# A nanobody against 4a-hydroxytetrahydrobiopterin dehydratase

The target is 4a-hydroxytetrahydrobiopterin dehydratase from Gammaproteobacteria.

Target sequence: MDLRTLHCRHRGSDERLDADEARELLAYLDPRWSLTDDAPAITAQITLANFSELMLFLQALAWISHTEDHHPEVCYTYRDCTITYSTHSAGGLTRNDFICAVRVDDLLRQYRETRPSDPA

Starting nanobody: QVQLVESGGGVVQTGDSLMLSCTVSGHTLSNYVVGWFRQTPRKQREFVAAINWQNGGAIYGNSVKGRFTVSRDNAKNMVYLRMNSLKPEDTAVYFCAVARPYAYYLEDEDSYAYWGQGTQVTVSS

This is the structural model for those sequences.
């Protein structure tokens, strides 16, 4: 299975992943993604270099959310950000959450590779 | 305060296997990441592997992929690095480290806040 070739679509409770399926799909993601303790969701915590870079990242994240029509919960303070995916219409995790998470991984990897040199 | 202690280093022959251990104490978070790095006398620290404590998800540096395996034992607060098919190029001081909260790029040494003292691995030709 290649999550990068898949796209999000509306999913209901009949497509909710069980714990084993969710763990299997986590193996395709960067190891910073974890299952949340209380709710069936996946979450990653990131720090960018400064507030401006976080805002640029959030704009790109918004574009992923728009094109896939699947949206994360995002919390941030200064340059720290927590991204959480869950599928409310399914009452838990679906493939949508992982399809979007892998795109976030790719965005962050690309961002690292193309970052300007640190300012003096 | 987080403390890390590596053990299991030593002198081995090319082609041998060796397992390093890292004991992590003083950490209370259930979903932290432990990384392994190595340093040769002539070069900067090189990323070896990292593992998510919660789910066992792992990534590997390109030079060790397929030969090294990282694992954890939650009950013993230990992380292991099993090194197979060792080469002279693997000779280094090996460090384990705990990643900062919110550090995403696990290959970068700057993502890690707490470091062990290191254990020497020497692979003879």
């Amino acid at each position: 299975m290649d999550l990068r070739t898949l796209h999000c679509r509306h999913r209901g409770s009949d497509e909710r992943l069980d714990a084993d399926e969710a763990r299997e799909l986590l193996a395709y993601l960067d190891p910073r993604w974890s299952l949340t303790d209380d709710a069936p969701a996946i979450t990653a915590q990131i720090t960018l270099a400064n507030f401006s870079e976080l805002m640029l990242f959030l704009q790109a994240l918004a574009w992923i959310s728009h094109t896939e029509d699947h949206h994360p919960e995002v919390c941030y303070t200064y340059r720290d950000c927590t991204i959480t995916y869950s599928t409310h219409s399914a009452g838990g995790l679906t493939r949508n959450d992982f399809i979007c998470a892998v795109r976030v991984d790719d965005l962050l990897r690309q961002y690292r590779e193309t970052r300007p040199s640190d300012p003096a | 305060q987080v403390q890390l202690v590596e053990s299991g280093g030593g002198v081995v022959q090319t082609g041998d296997s060796l397992m390093l251990s890292c004991t992590v104490s003083g950490h209370t978070l259930s979903n932290y990441v432990v990384g392994w790095f190595r340093q040769t006398p002539r070069k900067q620290r090189e990323f070896v592997a990292a593992i998510n404590w919660q789910n066992g998800g792992a990534i590997y540096g390109n030079s060790v992929k397929g030969r090294f395996t990282v694992s954890r034992d939650n009950a013993k607060n230990m992380v292991y690095l099993r090194m197979n098919s060792l080469k002279p190029e693997d000779t280094a001081v090996y460090f384990c480290a705990v990643a900062r909260p919110y550090a995403y790029y696990l290959e970068d040494e700057d993502s890690y806040a707490y470091w062990g003292q290191g254990t020497q691995v020497t692979v003879s030709s």

The site spans a target loop around P31 to L35, strands carrying Q45 to T47 and C81, and a helix bearing L108 and R112. Both chains are numbered sequentially, without an antibody numbering scheme.

None of these nanobodies has been made or assayed; every structure and outcome is computed. Each mutant is compared with the parent, the best design up to that point.

## 1. Y105L

Q: How would Y105L change the interaction with the target?

A: It is predicted to weaken it. In CDR3, Y105 lies against target L108 and R112 and hydrogen-bonds to the L108 backbone. Leucine cannot make that bond, which may matter in this parent, though the mutant has no reliable pose to check.

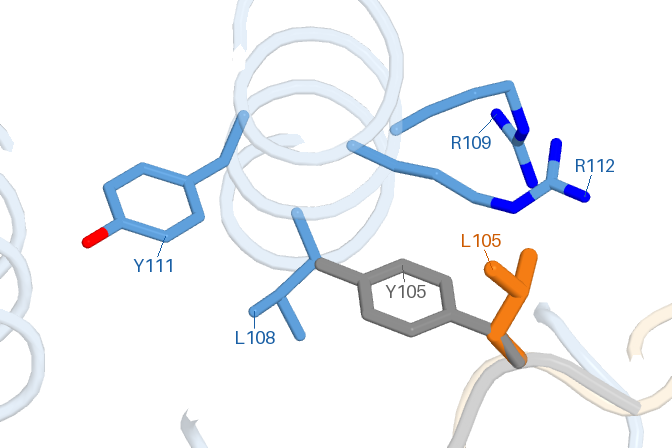
Y105L overlaid on the parent's pose near target L108 and R112, with the old side chain gray, the new one orange and target residues blue. The close-ups each come from a single predicted structure, whose polar contacts are dashed; a bond that most other predictions lack is treated as absent in the text.

## 2. T28S

Q: Does T28S gain or lose affinity relative to the parent?

A: It loses predicted affinity, and its placement becomes uncertain. Serine removes a methyl group from CDR1, but T28 makes no lasting contact with the target, so contacts do not explain the loss.

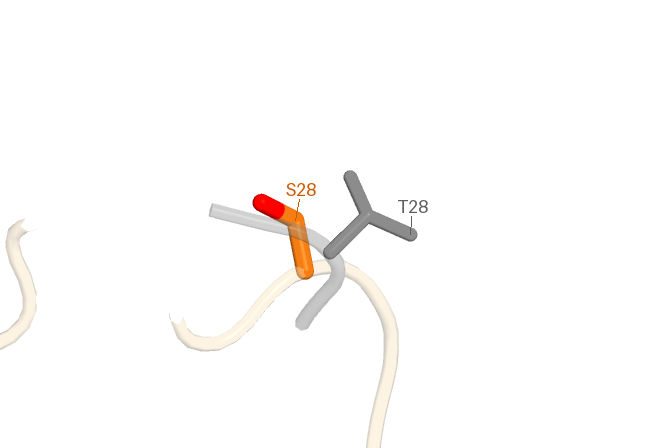
T28S, with no target residue near enough to draw.

## 3. N52T

Q: How does N52T bind compared with the parent?

A: More weakly, in the model, and without a settled pose. N52 in CDR2 rests on target P31 and hydrogen-bonds to its backbone and to S34. The shorter, branched threonine probably cannot reproduce the amide's bonds.

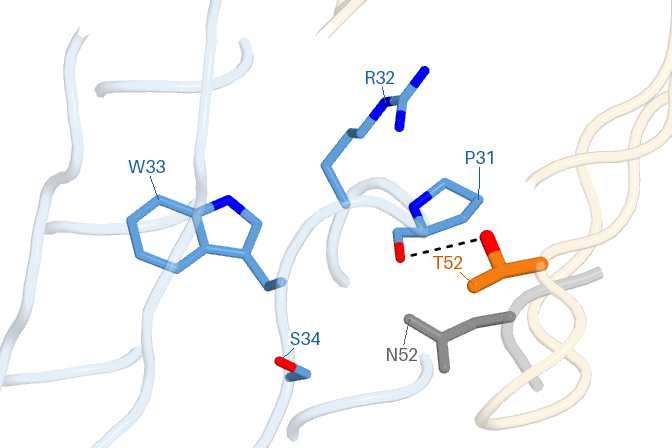
N52T beside target P31 to S34.

## 4. Q54D

Q: Is Q54D better, worse or the same for binding?

A: Worse, by prediction, with no dependable pose. Q54 in CDR2 lies along target S34 and L35 and hydrogen-bonds to the L35 backbone. Aspartate is shorter, lacks a side-chain donor and may be repelled by nearby target D37.

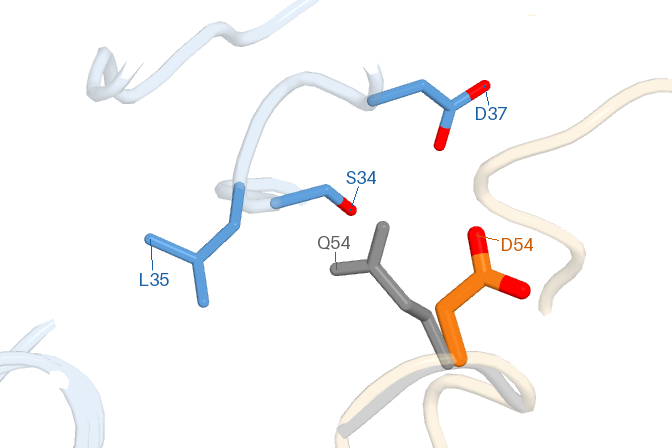
Q54D overlaid on the parent's pose near target S34, L35 and D37.

## 5. Y102V

Q: Hypothetically, would Y102V make binding worse or better?

A: The prediction is worse, with an uncertain pose. Y102 in CDR3 contacts target Q45, I46, T47, D80 and C81, and its backbone hydrogen-bonds to T47. Valine is probably too small to cover this stretch of strands.

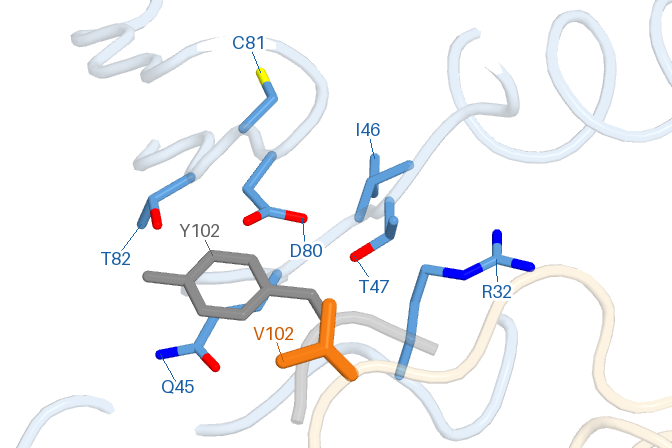
Y102V near target Q45 to T47 and D80 to T82.

## 6. N52Y

Q: What would N52Y do to the interaction?

A: It is expected to weaken it, and no clear pose emerges. A bulky ring replaces the compact amide that bonds to target P31 and S34, and likely fits poorly so close to the loop.

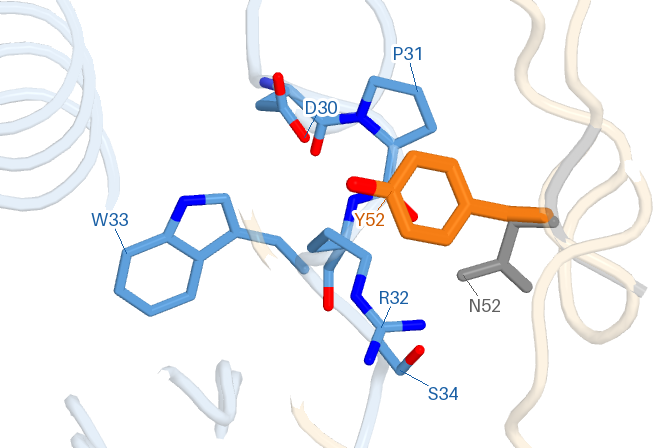
N52Y overlaid on the parent's pose beside target D30 to S34.

## 7. A99D

Q: Is affinity gained or lost with A99D?

A: Computed affinity falls, and the pose is unresolved. A99 in CDR3 only grazes target R32. Aspartate could in principle pair with that arginine, but fitting a larger, charged group at the base of CDR3 may cost more.

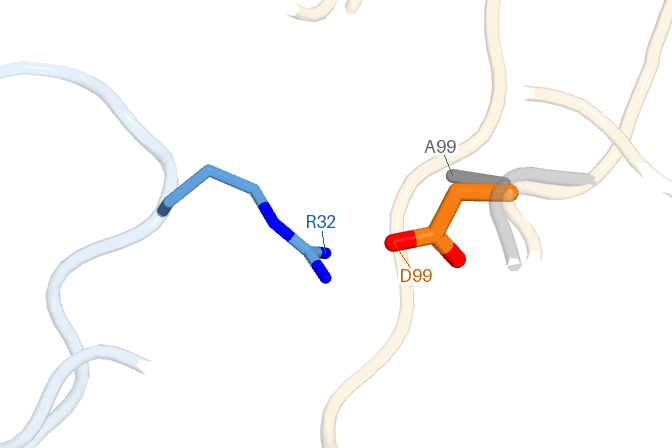
A99D overlaid on the parent's pose near target R32.

## 8. Y104L

Q: How tightly does Y104L bind relative to the parent?

A: Far more tightly, by prediction, and it becomes the parent. Y104 in CDR3 contacts target D30, R32, I46, D105 and L108, with a hydrogen bond to D105. Leucine gives up that bond, nestles against target I46, L48 and L108, and bonds to R32 through its backbone. A smaller, nonpolar side chain seems to suit this hydrophobic patch.

The rest of the binder adjusts. V33 shifts from target R32 to P31, N55 reaches target L26, and R100 loses its backbone bond to R32. Y102 stops packing against target T47 but gains a hydrogen bond to Q45.

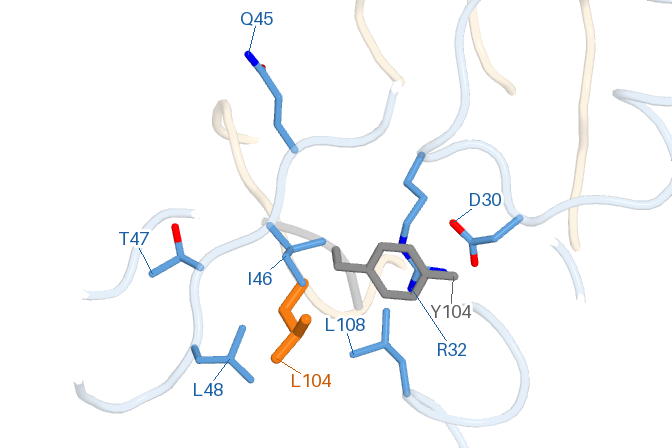
Y104L among target R32, I46, L48 and L108.

## 9. Y102S

Q: Is Y102S a better binder than the parent, a worse one or the same?

A: Far worse in the model, with no trustworthy pose. Y102 now hydrogen-bonds to target Q45 and lies against Q45, I46 and D80. Serine keeps a hydroxyl but presumably lacks the reach and surface of the ring.

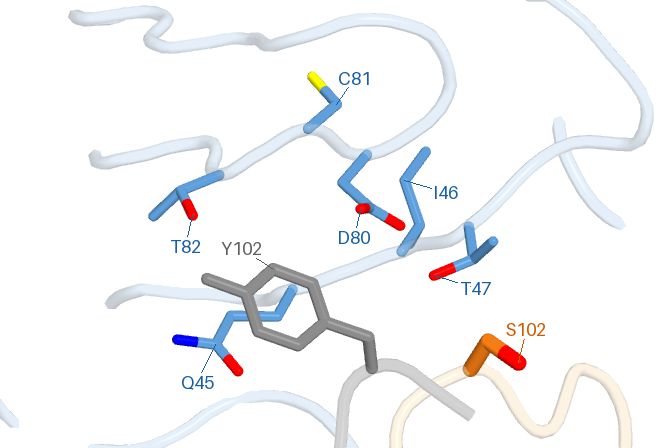
Y102S near target Q45 to T47 and D80 to T82.

## 10. Y105L

Q: With L104 in place, would Y105L make binding worse or better?

A: Far better, by prediction, so the parent now carries Y104L/Y105L. Leucine gives up the tyrosine's packing and hydrogen bond with target L108 but stays against R112. Binder Y102 gains contact with target C81 and a hydrogen bond to T82. The backbone bond to target T47 passes from Y102 to A103, and L104 leaves target I46.

The same replacement lowered predicted binding beside Y104, so its effect depends on its neighbor. Perhaps the two leucines together let CDR3 settle better along the strands.

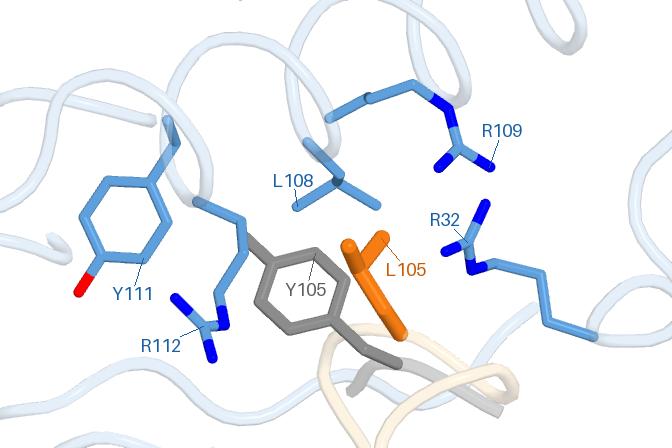
Y105L near target L108, Y111 and R112.

## 11. Y102R

Q: How would Y102R alter the interaction?

A: It is predicted to weaken it greatly. Arginine still touches target Q45, I46 and D80, but loses the tyrosine's hydrogen bonds to Q45 and T82 and its contact with C81. No salt bridge to D80 appears.

The backbone bond to target T47 returns from A103 to position 102. Binder L104 trades target R112 for L48, and L106 leaves target R32. A flexible, charged chain seems a poor substitute for the ring.

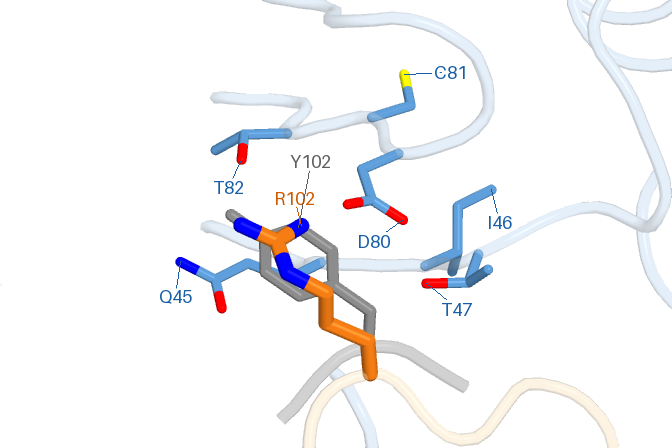
Y102R beside target Q45, I46, D80 and T82.

## 12. Y102L

Q: Does Y102L raise or lower affinity?

A: It lowers predicted affinity sharply and leaves the pose in doubt. Leucine offers nonpolar bulk but no hydroxyl for target Q45 or T82. Taken with valine, serine and arginine, this suggests that the position needs the ring and its polar tip together.

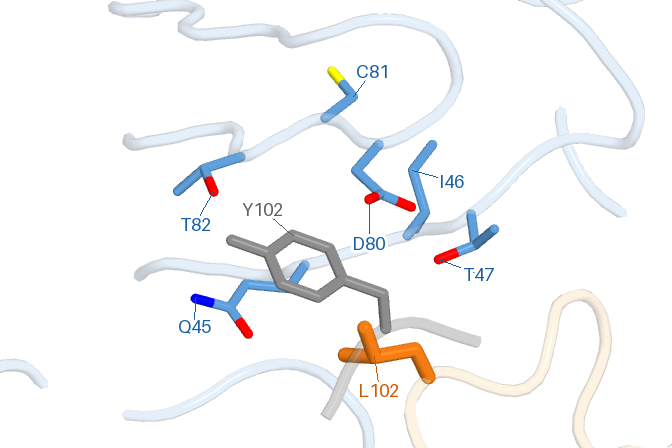
Y102L near target Q45, I46, C81 and T82.

## 13. A50Q

Q: How does the binding of A50Q compare with the parent's?

A: It is modelled as much weaker, with no convincing placement. A50 in CDR2 just brushes target P31, which binder V33, N52, I59 and L106 also contact. Glutamine may overcrowd this space.

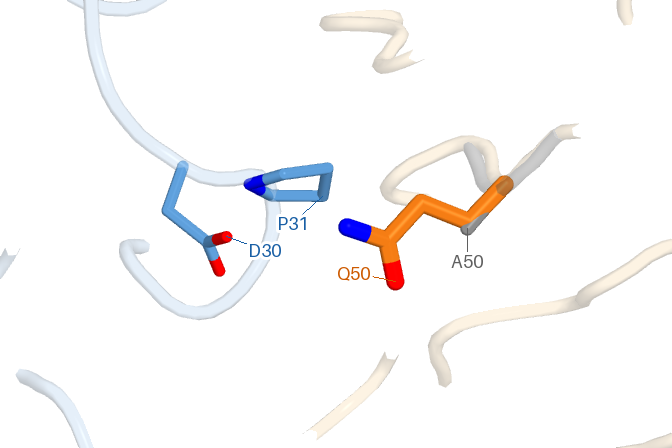
A50Q overlaid on the parent's pose near target D30 and P31.

## 14. A103G

Q: Is A103G better, worse or no different?

A: Far worse, by computation. A103 in CDR3 pairs backbone to backbone with target Q45 and T47, whereas glycine keeps only the T47 bond. Its extra flexibility may loosen the pairing.

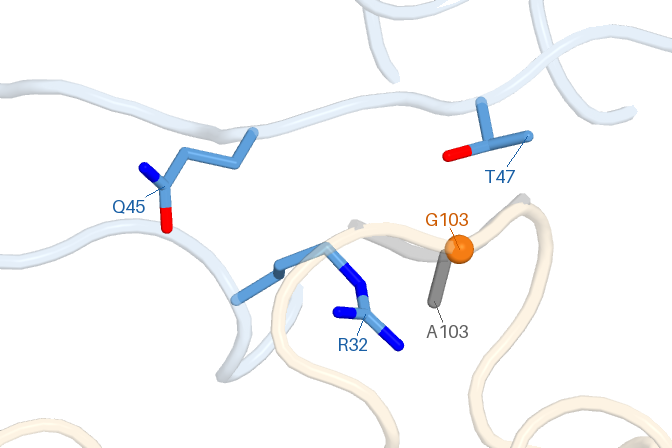
A103G beside target Q45 and T47.

## 15. N52M

Q: Would N52M hurt or help binding?

A: It is expected to hurt badly, and the pose is undetermined. N52 now hydrogen-bonds to target S34 and the backbones of P31 and W33. Methionine, like threonine and tyrosine, lacks the amide that appears to fit these partners.

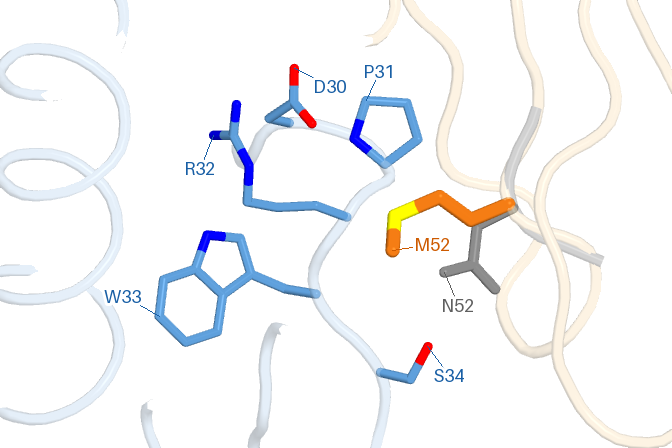
N52M overlaid on the parent's pose beside target P31, W33 and S34.

## 16. A103L

Q: What effect would A103L have on the interaction?

A: A large predicted weakening, without a reliable pose. Leucine's bulk may keep the backbone from reaching target Q45 and T47. Since glycine also fares poorly, alanine seems to balance small size with stiffness.

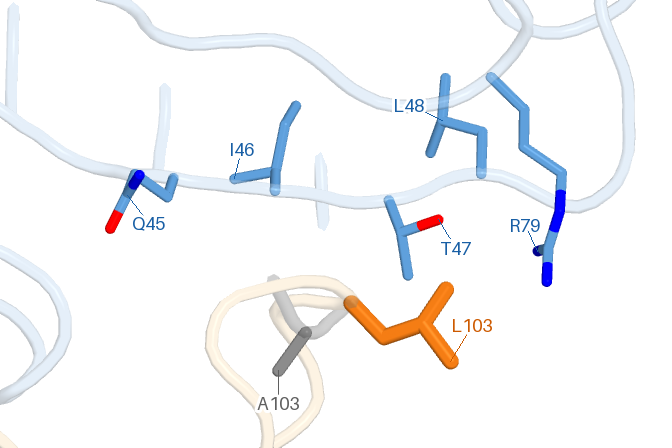
A103L overlaid on the parent's pose near target Q45 to L48 and R79.

## 17. N55V

Q: Does N55V gain or lose affinity?

A: Neither; predicted affinity is about the same, and the parent keeps N55. This CDR2 residue touches target L26 and hydrogen-bonds to the W33 backbone. Valine loses the bond but contacts both L26 and L35, while binder Q54 slips off target S34. The added nonpolar contact may offset the losses.

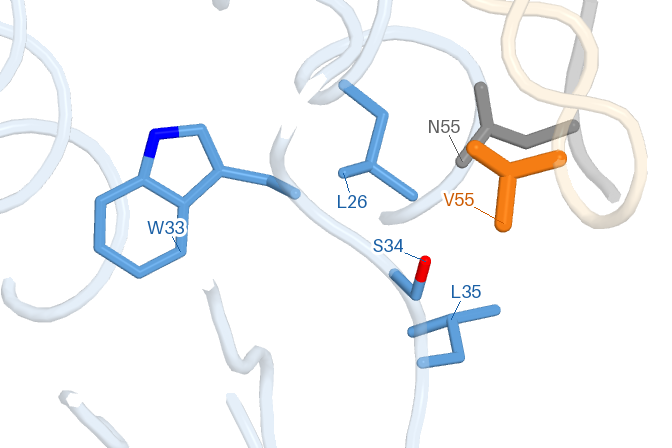
N55V near target L26, W33 and L35.

## The best design

The best design is Y104L/Y105L, predicted to bind far better than the starting nanobody, with a confidently modelled interface.

Final sequence: QVQLVESGGGVVQTGDSLMLSCTVSGHTLSNYVVGWFRQTPRKQREFVAAINWQNGGAIYGNSVKGRFTVSRDNAKNMVYLRMNSLKPEDTAVYFCAVARPYALLLEDEDSYAYWGQGTQVTVSS

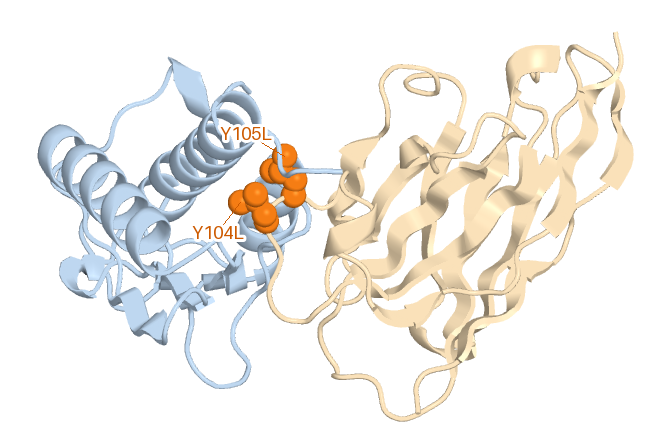
The final complex, with the target pale blue, the binder pale orange and the side chains that differ from the start as orange spheres.

## What this target wants

On the target's strands, the predictions favor tyrosine at binder position 102, for its broad packing and hydrogen bonds to Q45 and T82. They favor alanine at 103, whose backbone pairs with target Q45 and T47.

Against the helix, they favor leucines at binder positions 104 and 105, the second only once the first is present. L104 ends up against target L108, Y111 and R112, and L105 against R112. Binder E107 and D108 form salt bridges with target R109 and R112 respectively, though neither is varied here and E107 also lies near the like-charged target D30.

At the target's loop, they favor binder N52 for its amide bonds and Q54 over aspartate, while position 55 accepts asparagine or valine.

The predictions argue against replacing binder Y102 or N52, making A103 smaller or bulkier, or putting larger polar side chains at A50 and A99. They also favor keeping T28, although it has no steady contact with the target.